The target is a cyanobacterial response regulator receiver protein: MNIKPYKQIINAKSSQNPMILVVEDEEDNLLFISHALVYLQYTFITASNGQEALNLANKYDISLILLDLRLPDINGFDLLKLLKHNNTTRNIPIIAISALIKDEDRKKAQNLGCNDYLTKPYLITELEVKIRQFLPNSFINCRFVNYNAHSVEEVRVWI

The starting binder is a nanobody, numbered sequentially along its chain: QVQLQESGGGLEQAGDSLRLSCAASGLTSSRYAIGWFRQAPGKEREFVAYILSIGDITYYTNSVKGRFTISRDNAKNTVYLQMNSLKPEDTAVYYCARSPLQIGGRGGELYDYWGQGTQVTVSS

The site spans a target helix carrying Leu30, Leu31, Ser34, His35 and Val38, and a neighbouring strand from Phe44 to Thr46. The binder's CDR2 loop lies against the helix, while CDR3 pairs with the strand through backbone hydrogen bonds. All structures and outcomes here come from computation, not from experiment.

## Trial 1

Binder Tyr50 rests on target Val38, and binder Leu110 on target Thr43. What do Y50S and L110I do?

Prediction: The variant ranks far worse than the start. The pose shifts, Ser50 has no stable partner, and Ile110 meets target Met19 and Tyr60. Serine is probably too small to cover Val38.

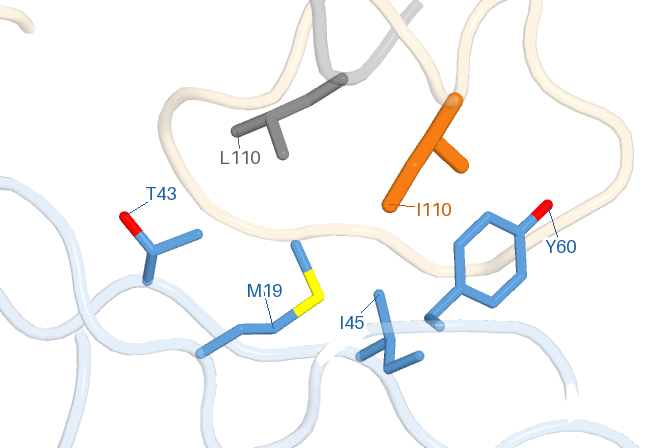
L110I near target Met19, Thr43 and Tyr60, with the old side chain gray, the new one orange and target residues blue. Dashes in these pictures mark polar contacts in a single prediction; a bond that most other predictions lack is treated as absent in the text.

## Trial 2

Binder Leu101 contacts target Ile45 and Leu56, while Gly108 makes no lasting contact. How do L101V and G108S fare?

Prediction: Predicted affinity rises, and this becomes the running best. Val101 keeps only Ile45, and Ser108 gains no partner. Valine may suit an extended, strand-pairing loop, but the contacts do not explain the gain.

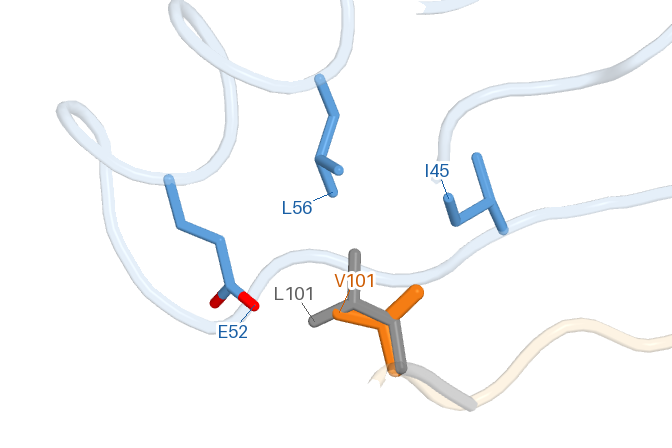
L101V beside target Ile45, Glu52 and Leu56.

## Trial 3

Binder Tyr50 covers target Val38, and Gly104 bonds backbone to backbone with target Phe44. What follows from Y50Q and G104D?

Prediction: The modelled interaction gets much weaker, and the binder cannot be placed reliably. Losing an aromatic ring, adding charge beside a hydrophobic strand, or both could be responsible.

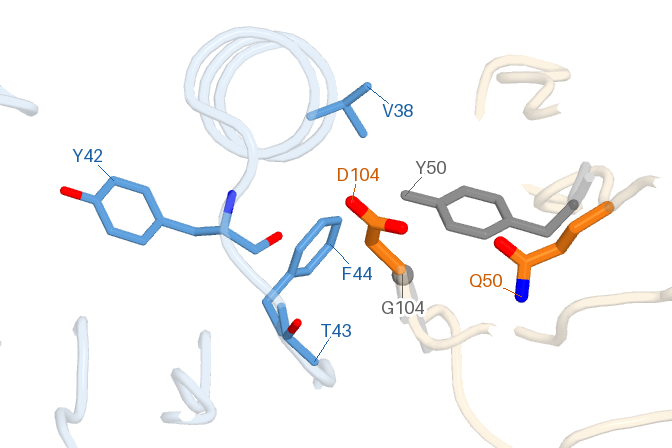
G104D and Y50Q near target Val38, Tyr42 and Phe44.

## Trial 4

Binder Tyr50 meets target Val38, and Ile54 lies against target Leu30 and Leu31. Do Y50K and I54Q help or hurt?

Prediction: This pair comes out far behind, with no dependable pose. Both mutations put polar groups against hydrophobic helix residues, a likely mismatch.

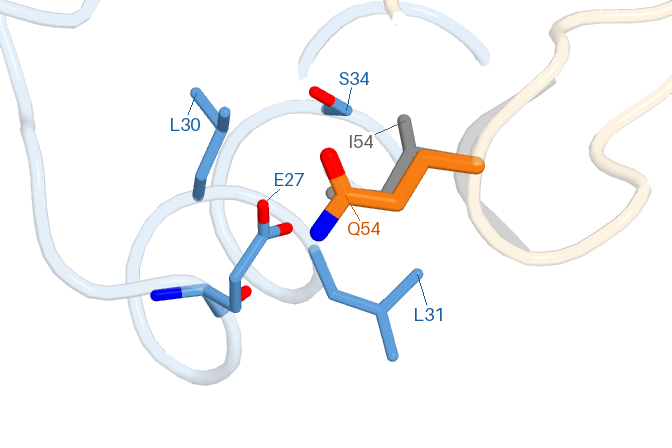
I54Q, laid onto the earlier pose, near target Leu30 and Leu31.

## Trial 5

Binder Tyr50 and Tyr59 share target Val38, and Tyr59 also reaches target Gln41. What happens with Y50F and Y59W?

Prediction: Predicted affinity is about unchanged, so neither is kept. Both new rings contact Val38, although Trp59 loses Gln41. The tyrosine hydroxyls appear dispensable.

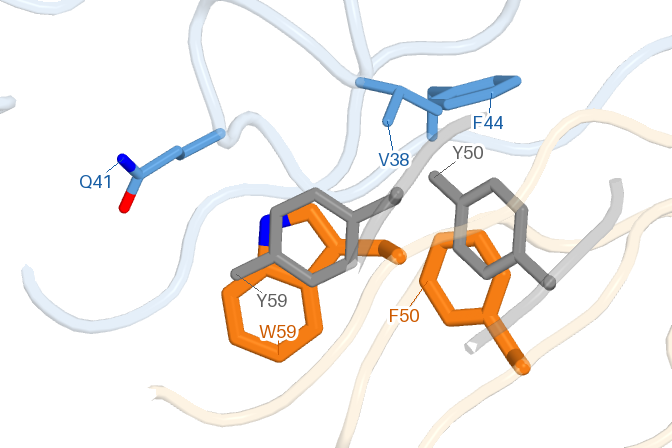
Y59W and Y50F with target Val38, Gln41 and Phe44.

## Trial 6

Binder Tyr59 touches target Val38 and Gln41, while Ile103 touches target Ile45 and Tyr60. Where do Y59Q and I103V rank?

Prediction: They rank far worse. In a different pose, Gln59 hydrogen-bonds to target Glu52 and contacts target Leu56, while Val103 moves to target Phe44. These contacts apparently cannot replace the original hydrophobic fit.

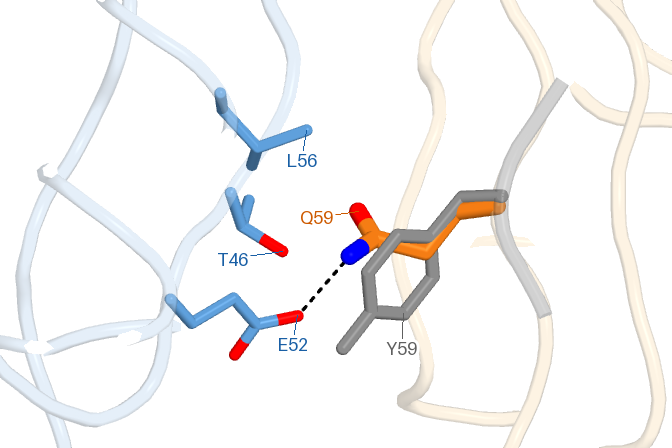
Y59Q near target Glu52 and Leu56, with the old binder laid onto the new pose.

## Trial 7

Binder Ile57 nestles among target Leu31, Ser34, His35 and Val38, whereas Leu110 only grazes target Met19 and Thr43. What about I57Q with L110W?

Prediction: Predicted affinity falls sharply, and no trustworthy pose emerges. Glutamine probably suits the helix face poorly, though the bulky tryptophan may contribute.

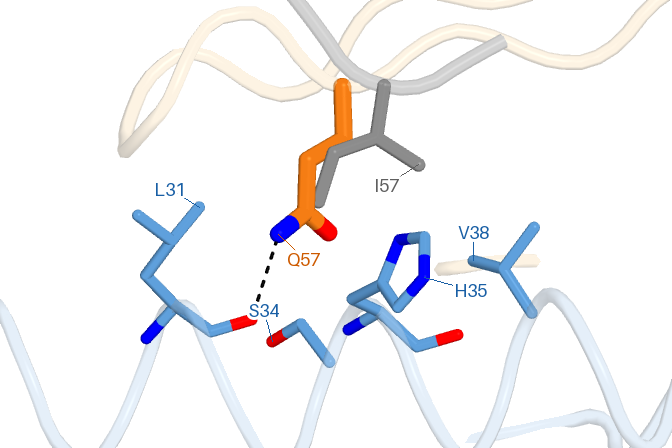
I57Q among target Leu31, Ser34, His35 and Val38.

## Trial 8

Binder Tyr50 sits on target Val38, and Ile57 spans the target helix from Leu31 to Val38. How do Y50W and I57T compare with the running best?

Prediction: They come out far behind. Trp50 contacts target Val38 and Phe44, Thr57 keeps only target Ser34 and His35, and binder Tyr59 loses its partners. The larger ring may displace Tyr59, while threonine offers less hydrophobic surface.

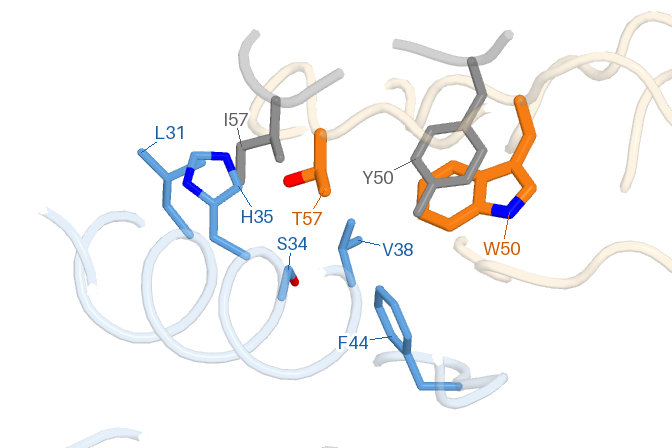
I57T and Y50W with target Ser34, His35, Val38 and Phe44.

## Trial 9

Binder Arg31 brushes target Leu30 and Thr46 to Ser48, and Gly104 pairs with the backbone of target Phe44. What do R31N and G104Y bring?

Prediction: The modelled interaction gets weaker. Asn31 has no lasting contact, while Tyr104 keeps the backbone bond and leans on Phe44 and Thr46. The pose shifts, giving binder Tyr59 and Gln102 new hydrogen bonds but pulling Val101 off target Ile45. Accommodating the ring may disturb CDR3's fit.

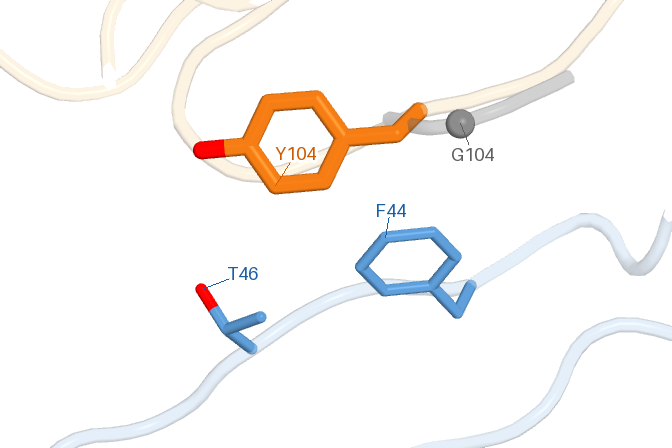
G104Y near target Phe44 and Thr46, with the old binder laid onto the new pose.

## Trial 10

Binder Gln102 hydrogen-bonds to target Ser34 and pairs with the backbone of target Thr46, while Arg31 skims target Leu30 and Thr46 to Ser48. What is the effect of R31K and Q102L?

Prediction: The variant ranks better and becomes the running best. Leu102 gives up the Ser34 bond, lies against Leu30 and Thr46, and adds a hydrogen bond from its backbone to Thr46 while keeping the pairing. Lys31 also settles on Leu30. Burying that leucine plausibly helps, though neither mutation can be credited alone.

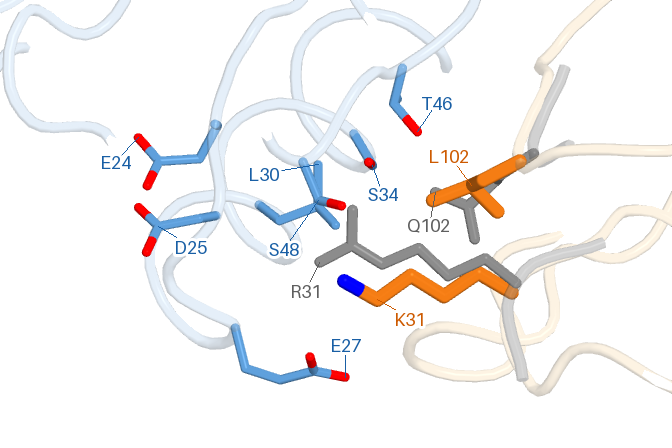
Q102L and R31K near target Leu30, Ser34 and Thr46.

## Trial 11

Binder Ile54 contacts target Leu30 and Leu31, and Gly104 bonds to the backbone of target Phe44. How do I54Y and G104F fare?

Prediction: Predicted affinity falls steeply. Both positions keep their contacts, Tyr54 adds a hydrogen bond to target Ser34, and Phe104 rests against Phe44. However, the pose shifts: binder Val101 leaves target Ile45, and binder Leu102 loses Leu30 and its added bond to target Thr46. The extra bulk probably unseats CDR3.

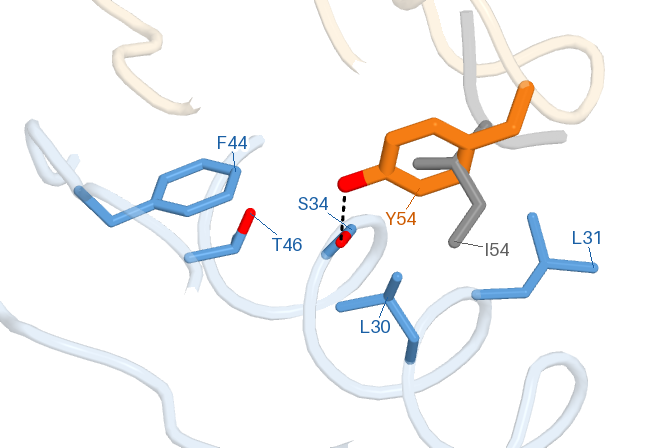
I54Y near target Leu30, Leu31 and Ser34, with the old binder laid onto the new pose.

## Trial 12

Binder Tyr59 lies on target Val38 and Gln41, and Leu110 on target Met19. What follows from Y59L and L110P?

Prediction: This variant ranks worse. Leu59 finds no stable partner, Pro110 only grazes target Ile45 and Tyr60, and binder Tyr50 leaves Val38. New contacts from binder Lys31 and Ile54 to target Asp25 and Glu27 seemingly cannot make up for those losses.

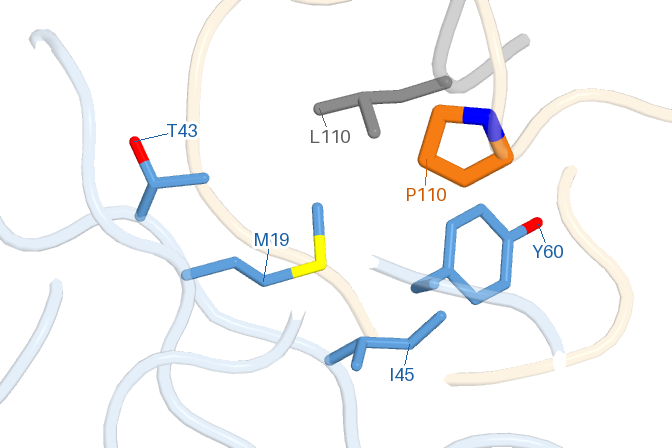
L110P near target Met19, Ile45 and Tyr60.

## Trial 13

Binder Gly104 pairs with target Phe44, and Gly105 lightly touches target Thr43. What happens with G104D and G105F?

Prediction: The modelled interaction becomes far weaker, leaving the pose uncertain. This stretch may need glycine's small size and flexibility to follow the strand.

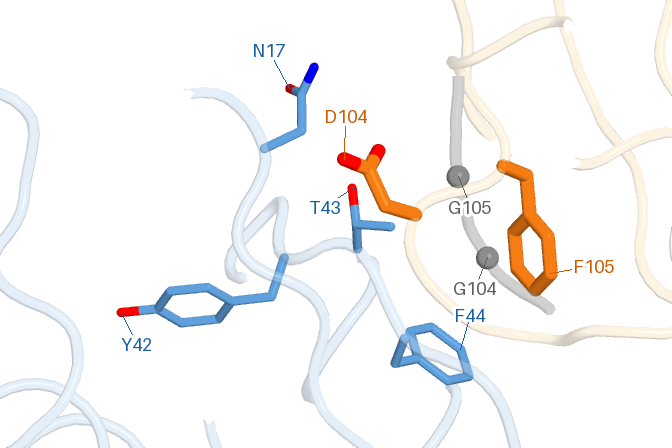
G104D and G105F, laid onto the earlier pose, near target Thr43 and Phe44.

## Trial 14

Binder Lys31 rests on target Leu30, and Gly55 just reaches target Leu31. Do K31Q and G55R help or hurt?

Prediction: They come out far behind, without a reliable pose. Arginine may crowd the helix or distort the CDR2 turn, but its effect cannot be separated from that of losing Lys31.

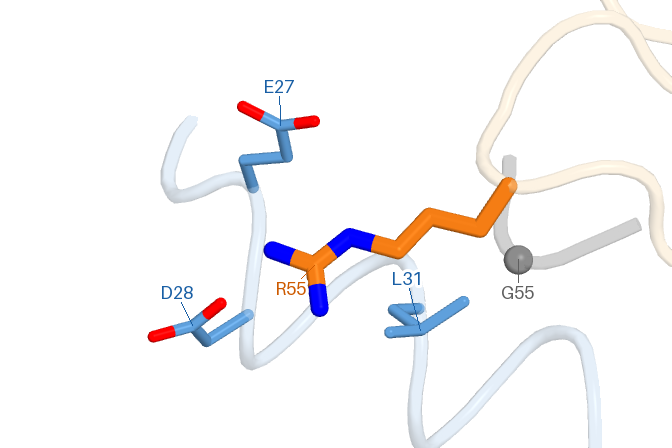
G55R near target Glu27, Asp28 and Leu31.

## Trial 15

Binder Tyr50 contacts target Val38, and Pro100 brushes target Tyr60. Where do Y50F and P100L rank?

Prediction: They rank about level with the running best, which stays. Phe50 holds Val38, and Leu100 makes no persistent contact. Again, the ring at position 50 seems to matter more than its hydroxyl.

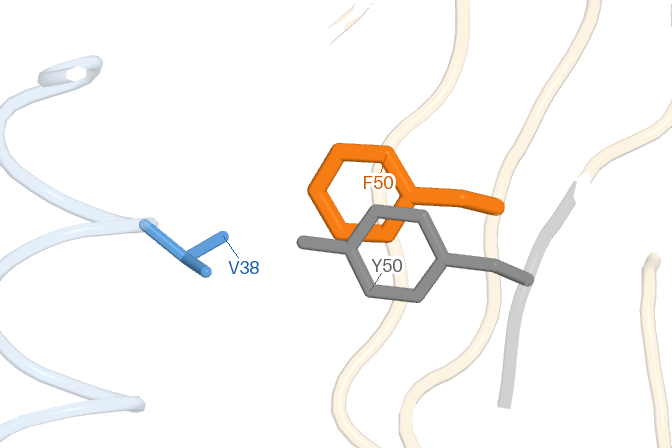
Y50F beside target Val38.

## Trial 16

Binder Ile103 lies against target Ile45, and Gly104 bonds to the backbone of target Phe44. What do I103V and G104L do?

Prediction: Predicted affinity falls a long way, and the binder's placement is unresolved. Valine may cover Ile45 less well, and leucine may crowd the strand pairing.

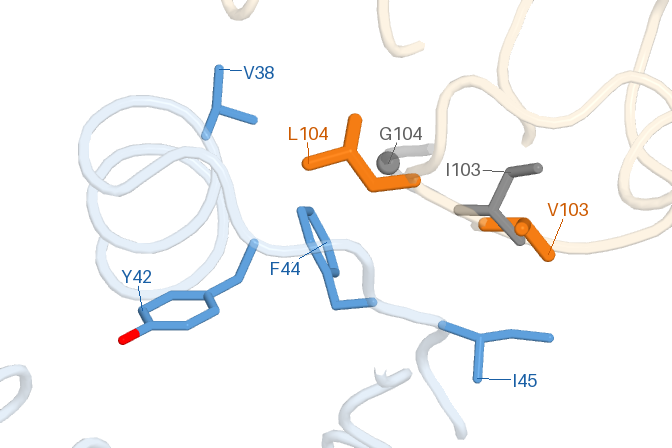
G104L and I103V, laid onto the earlier pose, near target Phe44 and Ile45.

## The overall best

The best design comes from trial 10, carries R31K, L101V, Q102L and G108S, and ranks far better than the start, with a confidently predicted interface: QVQLQESGGGLEQAGDSLRLSCAASGLTSSKYAIGWFRQAPGKEREFVAYILSIGDITYYTNSVKGRFTISRDNAKNTVYLQMNSLKPEDTAVYYCARSPVLIGGRGSELYDYWGQGTQVTVSS

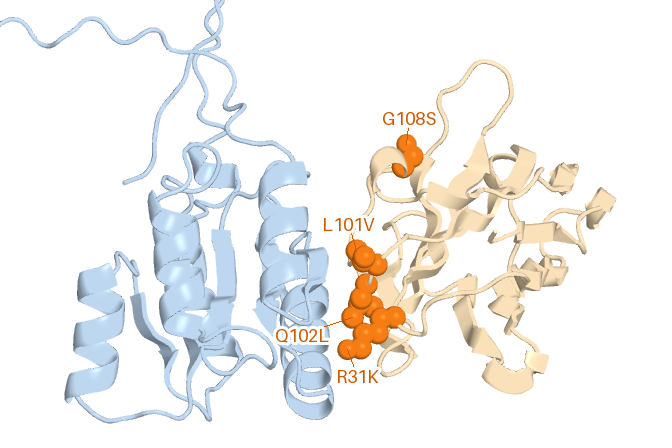
The final complex, with the target pale blue, the binder pale orange and side chains that differ from the start as orange spheres.

## What the target wants

On the target helix, the predictions favor hydrophobic cover. Binder Ile54 lies over target Leu30 and Leu31, with binder Lys31 and Leu102 also on Leu30, and binder Ile57 spans target Ser34, His35 and Val38. Aromatic rings at binder positions 50 and 59 complete the cover of Val38. Phenylalanine is tolerated at 50 and, alongside it, tryptophan at 59.

On the target strand, they favor backbone pairing from binder Leu102 and Gly104 to target Thr46 and Phe44. Aliphatic side chains support it, with binder Val101 and Ile103 on target Ile45 and binder Leu110 on nearby target Met19.

Because mutations come in pairs, individual blame remains an inference. Still, the predictions argue against polar replacements at binder positions 50, 54, 57 and 59, against shortening Ile103, and against replacing Gly104 or, on thinner evidence, Gly55 and Gly105. They favor keeping the hydrophobic fit and strand pairing over gaining hydrogen bonds in a shifted pose.